Designing a minibinder against an SRPBCC family protein from Parvularculaceae

A phenylalanine in a target loop is the landmark of this site on an SRPBCC family protein from Parvularculaceae. Around it lie a methionine-bearing helix, a patch of tryptophan and methionines, and several charged side chains.

The target sequence, possibly one domain of the protein, was: MQFEDSDLFIARTMKVTRDQLWKAWSDPKILAEWWCPKPWTVRDVNMELRPGGASQMVMCGPNGEEMPQNGCIVYVKEKECIVFTDCMEKHWRPTGSSFMTAIITMKDCADGVEYSAIIKHKSEEDKKKHEEMGFHPGWGKVFEQLEEIARGL

The 89-residue starting minibinder was: DFAFYIIYRKIFKLANIIKNPNISEDEKRRAREELKEFVEKQFENGSFKKLSKEEKRKLRKYLRSSLGDDDDDDDNREALDYLIKLLDR

This is the structural model for those sequences.
């Protein structure tokens, strides 16, 4: 995987198995529990883990915020890799906007699983704005929540 | 703050539609309306009040750079002026 100046990266060694991580991704009730930093919640999950599948949900905030997310699954290799994007909606339909494409990988290691994300942006300017939005603390909290829930599976 | 992350992300995506020369004026108009409604909702539900001064400053700066650079688009200027007024309340 080639890293570019417009990319963001985050990785953690998680004390879980790839089976546990995959279940956390593939069961919509479980996915809803870790996808957003608490106290935000998630409803109406539709995650079709196949090329061209829907990547949809509604992120709900403590002040009544409702943020529909619509994207597309680009690539899936079971228990290894998921790529999704907001540049398209389900069935490869292009959108009028773009923010990111995420490349999620899970790889066995001595201490568990190396779980990582590479986030692709159209420009270095967009990458910097994503950092200003709070990429690192936000994704870091989500990674913590994912590990915690996956360990109980 | 994750509220800031999500609010900024939504504004960013709508602003990109509004700025895109390859998108119809009807779609741009709908995106401007959606942006105004979204920001009004965050004002009404108290989300903006919970943002820090620095977070609000970042949003104002972004909106000005995204919508304020279009010399010939009165609709963008009107949308910008309205949004800044809401952020300042």
């Amino acid at each position: 995987m080639q890293f570019e100046d417009s990319d963001l990266f985050i990785a953690r060694t998680m004390k879980v198995t790839r089976d546990q991580l995959w279940k956390a991704w593939s069961d919509p009730k479980i996915l809803a529990e870790w996808w957003c930093p608490k106290p935000w919640t998630v409803r109406d999950v539709n995650m079709e883990l196949r090329p061209g599948g829907a990547s949809q949900m509604v992120m709900c905030g403590p002040n009544g915020e409702e943020m529909p997310q619509n994207g597309c699954i680009v690539y899936v290799k079971e228990k290894e890799c998921i790529v999704f994007t907001d540049c398209m909606e389900k069935h490869w339909r292009p959108t009028g906007s773009s923010f990111m494409t995420a490349i999620i990988t899970m790889k066995d290691c001595a201490d568990g699983v190396e779980y990582s994300a590479i986030i692709k942006h159209k420009s270095e300017e967009d990458k910097k704005k994503h950092e200003e939005m709070g990429f690192h603390p936000g994704w870091g909290k989500v990674f913590e929540q994912l590990e915690e829930i996956a360990r109980g599976l | 703050d994750f509220a800031f992350y999500i609010i900024y992300r939504k504004i960013f995506k709508l602003a990109n539609i509004i700025k895109n020369p390859n998108i119809s004026e009807d779609e741009k108009r709908r995106a401007r309306e959606e942006l105004k409604e979204f920001v009004e909702k965050q004002f009404e539900n108290g989300s903006f009040k919970k943002l820090s001064k620095e977070e609000k400053r970042k949003l104002r700066k972004y909106l000005r750079s995204s919508l304020g650079d279009d010399d010939d688009d009165d609709d963008n200027r009107e949308a910008l002026d309205y949004l800044i007024k809401l952020l300042d309340r």

All the structures and outcomes here were computed, and no affinity measurement backs them.

At the start, the binder's first helix made most of the contacts. Its Phe2 and Ile6 sat by target Trp40, its Tyr5 hydrogen bonded to target His130 and Trp139, and its Phe12 lay among target Phe99, Asp126, Lys129 and Met133. All replacements were in the binder, and each variant was built on and compared with the current lead, initially the starting design.

Phe2Met/Phe4His/Phe12Tyr was predicted to be strongly deleterious. Tyr12 kept the old ring's neighbors and added a hydrogen bond to target Asp126. However, His4 lost target Met133, and Met2 traded target Cys36 and Trp40 for Pro137 and Lys141. Binder Arg9 and Lys50 also lost hydrogen bonds. The new polar contact evidently could not offset the other changes.

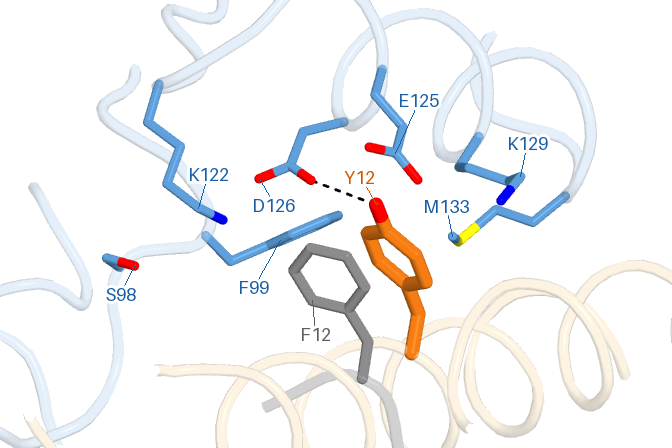
Phe12Tyr near target Phe99, Asp126 and Met133, with the old side chain gray, the new one orange and target residues blue. Throughout, dashed lines are the polar contacts of just the one model drawn; only those that persist from model to model count as bonds in the text.

Arg9Leu/Phe12Lys/Lys13Gln came out far behind in the prediction. Leu9 stayed against target Phe99 without the arginine's hydrogen bond to Gln69, and Gln13 gave up a salt bridge to target Asp86. Lys12 paired with target Asp126, but lost Lys129 and Met133 and brought its positive charge close to target Lys122, a likely source of repulsion.

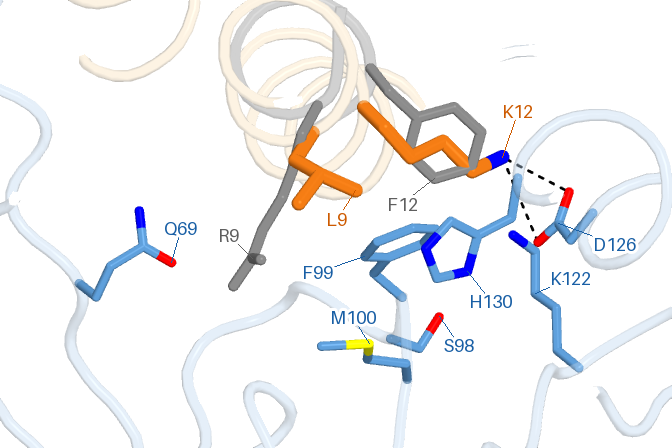
Phe12Lys and Arg9Leu beside target Gln69, Phe99, Lys122 and Asp126.

Phe2Gly/Ile6Met was predicted to be neutral and was not kept. Glycine gave up nearly all that the ring had touched, while Met6 held target Trp40 and Met59 and exchanged Met67 for Pro37. The binder shifted, bringing its Tyr5 against target Phe135, Gly138 and Trp139. That repacking may have compensated for the missing ring.

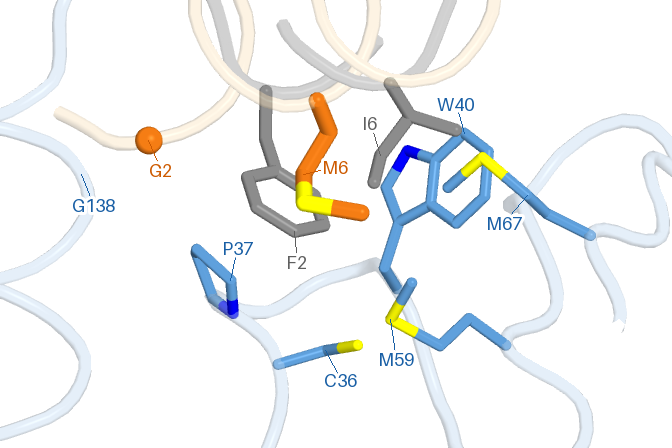
Ile6Met and Phe2Gly near target Pro37, Trp40, Met59 and Met67.

For Tyr5Asp/Phe12Pro/Lys50Arg, the predicted effect was sharply negative. The binder could not be placed reliably, so there were no new contacts to read. Aspartate lacks the reach and surface that Tyr5 had offered target His130, Met133 and Trp139, and proline at 12 both removes a ring and tends to break a helix. Either could have been responsible.

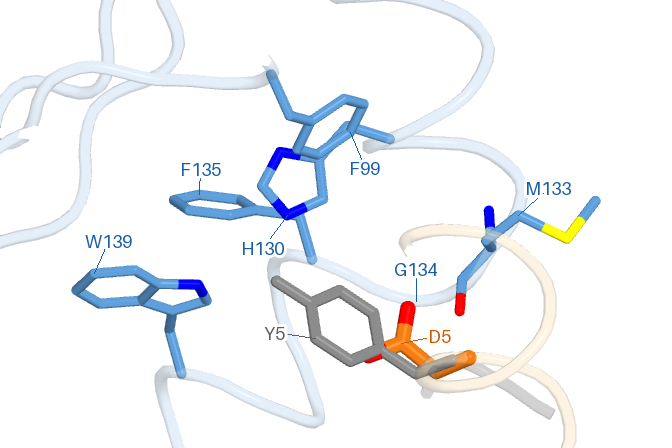
Tyr5Asp with target His130, Met133, Gly134 and Trp139.

Phe4Leu/Gln42Arg/Ser47Val gave a large predicted loss. Leu4 no longer held target Met133, and Val47, having no hydroxyl, lost the serine's hydrogen bond to target Glu65. Arg42 only grazed that glutamate and formed no salt bridge. Binder Tyr5 also lost its bond to target Trp139, so the cost may have been spread across the interface.

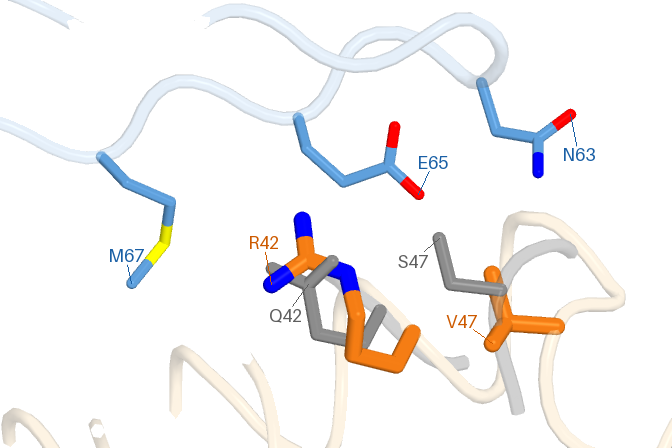
Ser47Val and Gln42Arg near target Asn63, Glu65 and Met67.

Ala3Leu/Arg9Met/Asp69Ser was computed to be favorable and became the current lead. Alanine had hardly reached target Trp40, whereas Leu3 rested against it and Glu65. Met9 kept target Phe99 while giving up the hydrogen bond to Gln69, and binder position 69 stayed off the interface. Binder Asn16 gained a bond to the backbone of target Ser98. Better nonpolar coverage of the two target rings is a plausible explanation, though no single replacement can be credited.

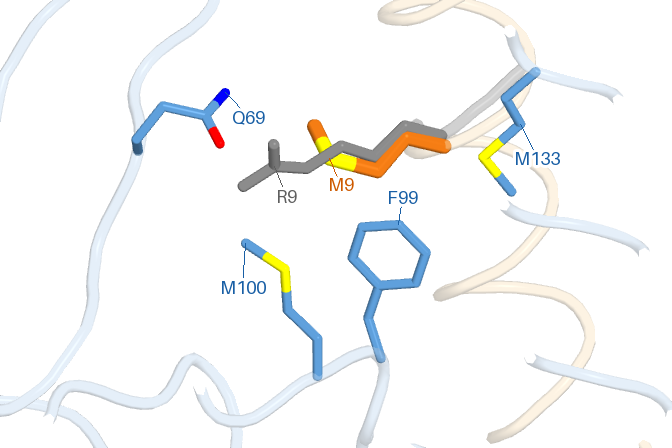
Arg9Met among target Gln69, Phe99, Met100 and Met133.

With Ile17Ser/Glu27Tyr, the predicted effect was negative. Ile17 had covered target Gly96 and Ser97, which the small, polar serine scarcely reached. Tyr27, on the second helix, gained a hydrogen bond to the backbone of target Thr95. Covering this loop with a larger nonpolar side chain may have been worth more than that bond.

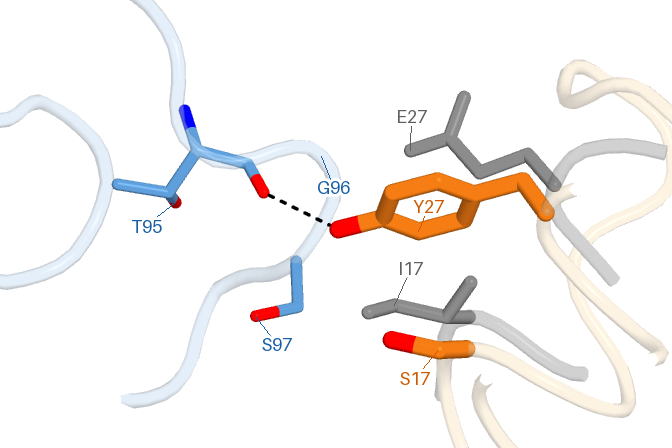
Ile17Ser and Glu27Tyr along target Thr95, Gly96 and Ser97.

Phe12Met/Asn16Ser fell behind in the prediction. Met12 retained target Phe99, Asp126 and Lys129 but lost Met133, while Ser16 preserved the bond to the target Ser98 backbone. Binder Lys13 and Asn20 gained hydrogen bonds, but Tyr8 lost one it had in the current lead, to target Glu132. A looser fit along that target helix may explain the decline.

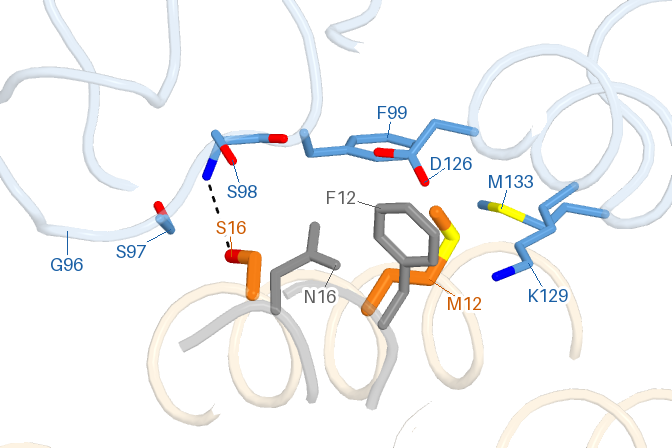
Phe12Met and Asn16Ser near target Ser98, Phe99, Lys129 and Met133.

Ile6Thr/Tyr8Met/Phe12Arg was computed to be highly unfavorable. Thr6 still met target Trp40 and Met67 and added Met59, but put a hydroxyl in a nonpolar patch. Met8 kept target Met133 and lost Glu132. Arg12 formed a salt bridge and a backbone hydrogen bond with target Asp126, while losing Lys129. Once again, bonding to that aspartate did not rescue a variant.

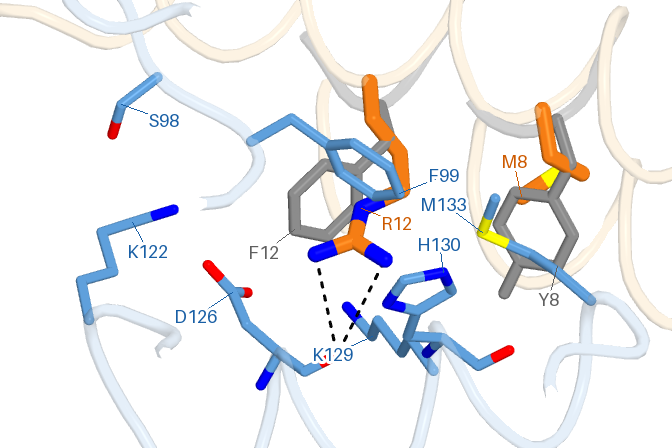
Phe12Arg and Tyr8Met beside target Phe99, Asp126, Lys129 and Met133.

Lys10Met/Ile23Leu/Leu83Met brought a predicted gain and took over as the current lead. Lys10 had made no lasting contact, whereas Met10 brushed target Met67, Pro68 and Gln69. In a binder loop, Leu23 settled against target Gly96 more fully than isoleucine had, and Met83 stayed clear of the target. New hydrogen bonds joined binder Lys13 to target Gln69 and binder Asn20 to the target Gly96 backbone. These small improvements in fit may have added up.

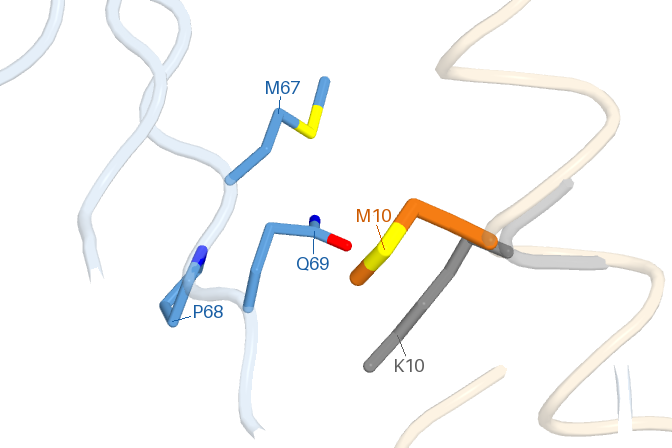
Lys10Met next to target Met67, Pro68 and Gln69.

A large predicted loss followed Phe2Val/Ile7Val/Phe12Met. Val2 kept target Pro37 and Trp40 but lost Cys36 and Met59, and Val7 lost a faint contact with target Met67. Met12 touched only target Phe99, and binder Tyr8 again lost its bond to target Glu132. Since glycine at 2 had been tolerated in another combination, the smaller side chain there is unlikely to be the whole explanation.

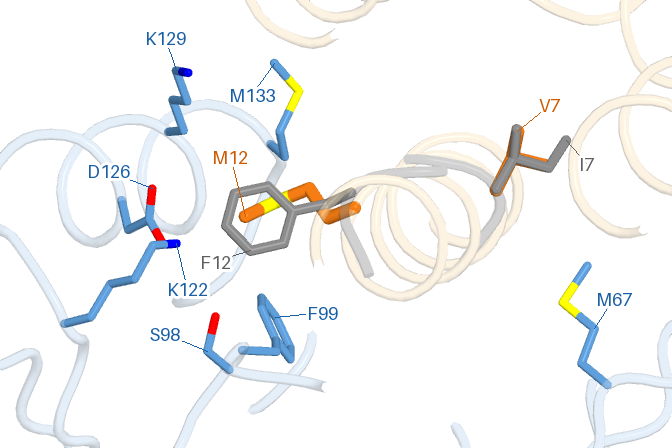
Phe12Met and Ile7Val with target Met67, Phe99, Lys129 and Met133.

Asn45Leu/Phe48Leu was predicted to be beneficial and was carried forward as the current lead. On the second helix, Asn45 had only skimmed target Asn63 and Glu65, whereas Leu45 lay against Gly64 and Glu65. Binder Ser47 also fitted closer to that glutamate. Leucine suits a helix and can cover a glycine and the carbon part of a glutamate, which may have helped. Position 48 had no stable target contact before or after, but an effect through the binder's fold cannot be excluded.

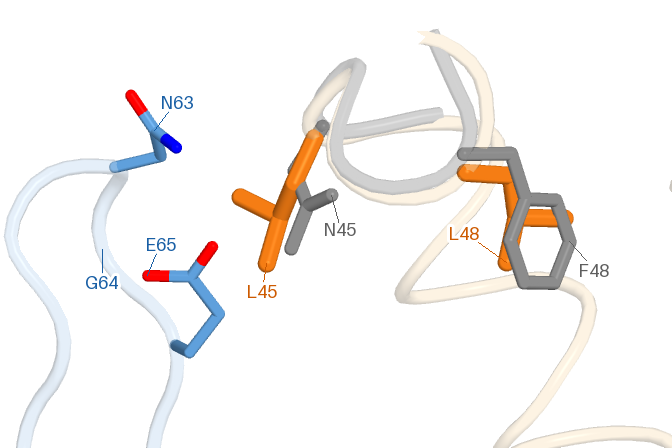
Asn45Leu and Phe48Leu near target Asn63, Gly64 and Glu65.

Phe12Met/Lys36Arg/Ser65Asp made no clear difference in the prediction, and the current lead stood. Met12 held target Phe99 and Lys129 but lost Asp126 and Met133, while binder positions 36 and 65 remained off the interface. Methionine could therefore sometimes stand in for the ring. This time binder Tyr8 kept its bond to target Glu132, which may have mattered.

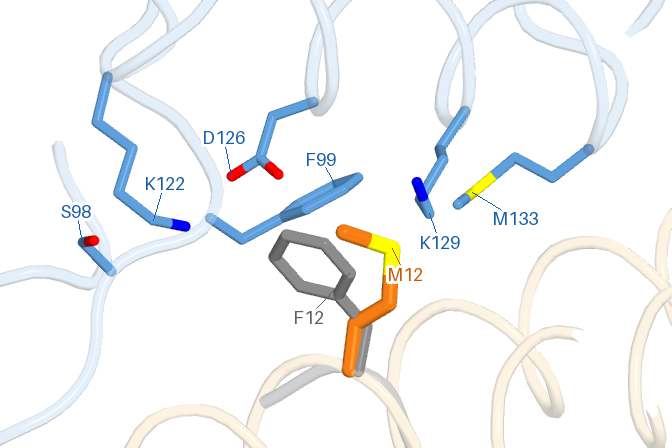
Phe12Met among target Phe99, Asp126, Lys129 and Met133.

Asn16Ser/Asn22Gly/Lys58Met was predicted to be neutral and was set aside. Ser16 again reproduced the asparagine's bond to the target Ser98 backbone, and position 22 stayed away from the target. Met58 made fuller contact with target Glu132 than lysine had, while binder Lys13 lost a backbone hydrogen bond involving target Ser97. Either small polar residue seemed adequate at 16.

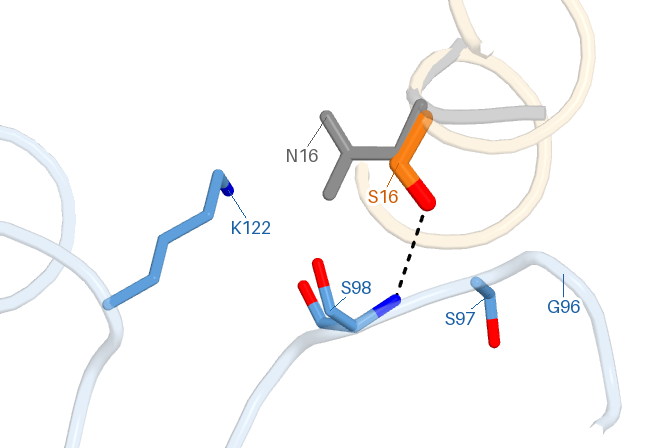
Asn16Ser beside target Gly96, Ser97, Ser98 and Lys122.

Phe4Trp/Met9Ile/Phe12Met was computed to be unfavorable. Trp4 found no partner beyond target Met133, and Ile9 added that methionine to its contact with target Phe99. Met12, however, was left with Phe99 alone. Binder Tyr5, Tyr8 and Tyr62 lost contacts with target Gly134, Glu132 and Lys129, respectively, again suggesting a poorer fit along that helix.

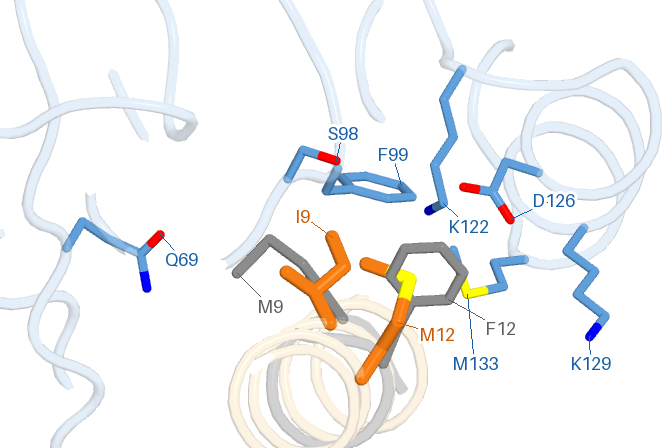
Phe12Met and Met9Ile near target Gln69, Phe99, Lys129 and Met133.

The prediction put Phe4Leu/Tyr8Phe/Met10Val far behind. Leu4 kept target Met133 this time, and Val10 met target Met67. Without the hydroxyl, Phe8 lost target Glu132 and lay instead against Phe99, Lys129, His130 and Met133, while binder Tyr5 lost Met133 and Phe12 lost Lys129. The hydroxyl may have helped hold the ring where it did not compete with its neighbors.

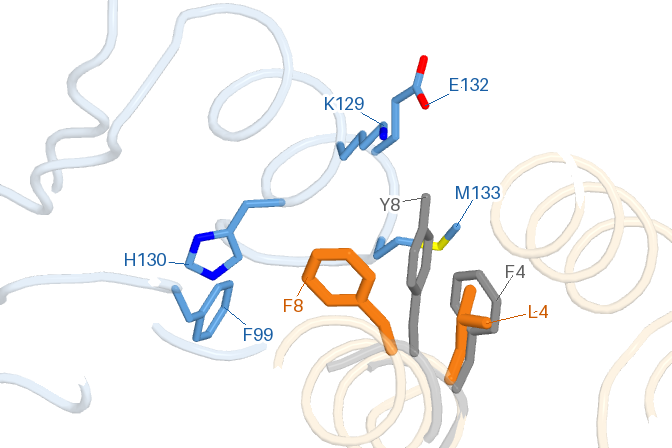
Tyr8Phe and Phe4Leu with target Phe99, His130, Glu132 and Met133.

Leu3Gln/Tyr8Pro/Tyr62Phe had a strongly negative predicted effect. Gln3 kept target Trp40 but lost Glu65, and Phe62 added target Met133 to its contact with Lys129. Pro8 lost target Glu132, and binder Phe12 came away from target Met133. Proline lacks the backbone NH that a helix relies on, so it may also have distorted the main binding helix.

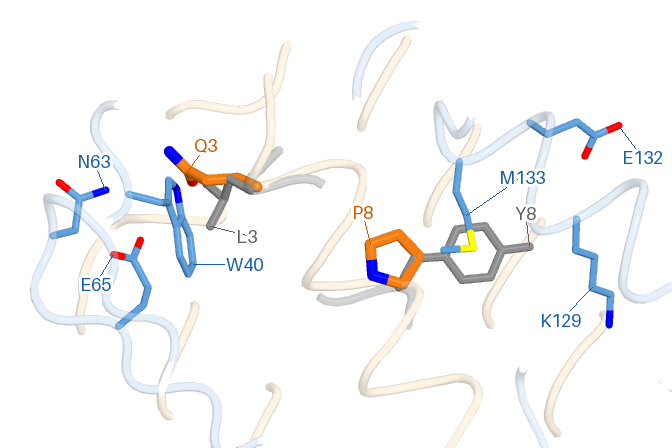
Tyr8Pro and Leu3Gln near target Trp40, Glu65, Glu132 and Met133.

Tyr8Gln/Leu23Glu/Lys58His was predicted to be severely deleterious. Although glutamine can donate hydrogen bonds, Gln8 kept only target Met133 and made none to Glu132. Glu23 largely withdrew from target Gly96, and His58, like the lysine, hardly met target Glu132. Binder Phe4, Tyr5 and Lys13 lost contacts too. Position 8 seemed to need both ring and hydroxyl, though it was never changed alone.

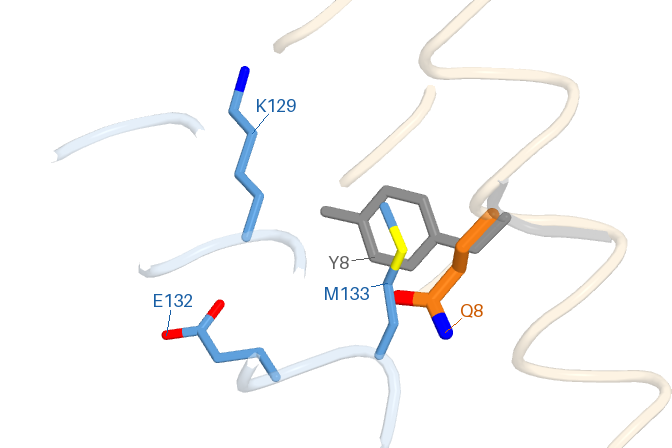
Tyr8Gln beside target Lys129, Glu132 and Met133.

The best design overall carried Ala3Leu/Arg9Met/Lys10Met/Ile23Leu/Asn45Leu/Phe48Leu/Asp69Ser/Leu83Met. It came out far ahead of the start in the prediction, with a confidently modelled interface.

Its sequence was: DFLFYIIYMMIFKLANIIKNPNLSEDEKRRAREELKEFVEKQFELGSLKKLSKEEKRKLRKYLRSSLGSDDDDDDNREALDYMIKLLDR

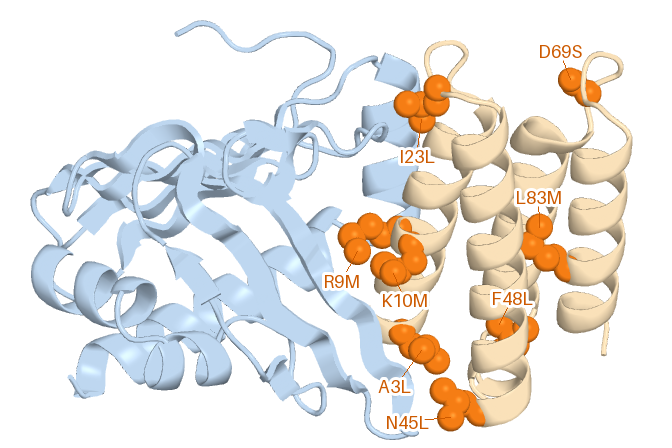
The whole final complex, with the target pale blue, the binder pale orange and side chains that differ from the start as orange spheres.

For this target, the predictions favored a binder helix presenting aromatic side chains around target Met133: Phe4, Tyr5 bonded to target His130 and Trp139, Tyr8 bonded to target Glu132, and Phe12 reaching across to target Phe99. Methionine at 12 was at best neutral. The target's Trp40 patch suited nonpolar residues at binder positions 2, 3 and 6, with some freedom at 2 and 6. Methionine at 9 suited target Phe99, and binder Lys13 supplied a salt bridge to target Asp86.

At the edges, the predictions favored Met10 and nonpolar cover for the target's glycines and their neighbors, from binder Ile17 and Leu23 near Gly96 and Ser97, and from binder Leu45 at Gly64. They also favored keeping a small hydrogen-bonding residue at 16 and the Ser47 hydroxyl for target Glu65. They argued against proline in the first helix, against replacing Phe4, Tyr5 or Tyr8, and against trading Phe12 for a polar or charged side chain to reach target Asp126. Because every variant combined replacements, these preferences for individual positions remain inferences.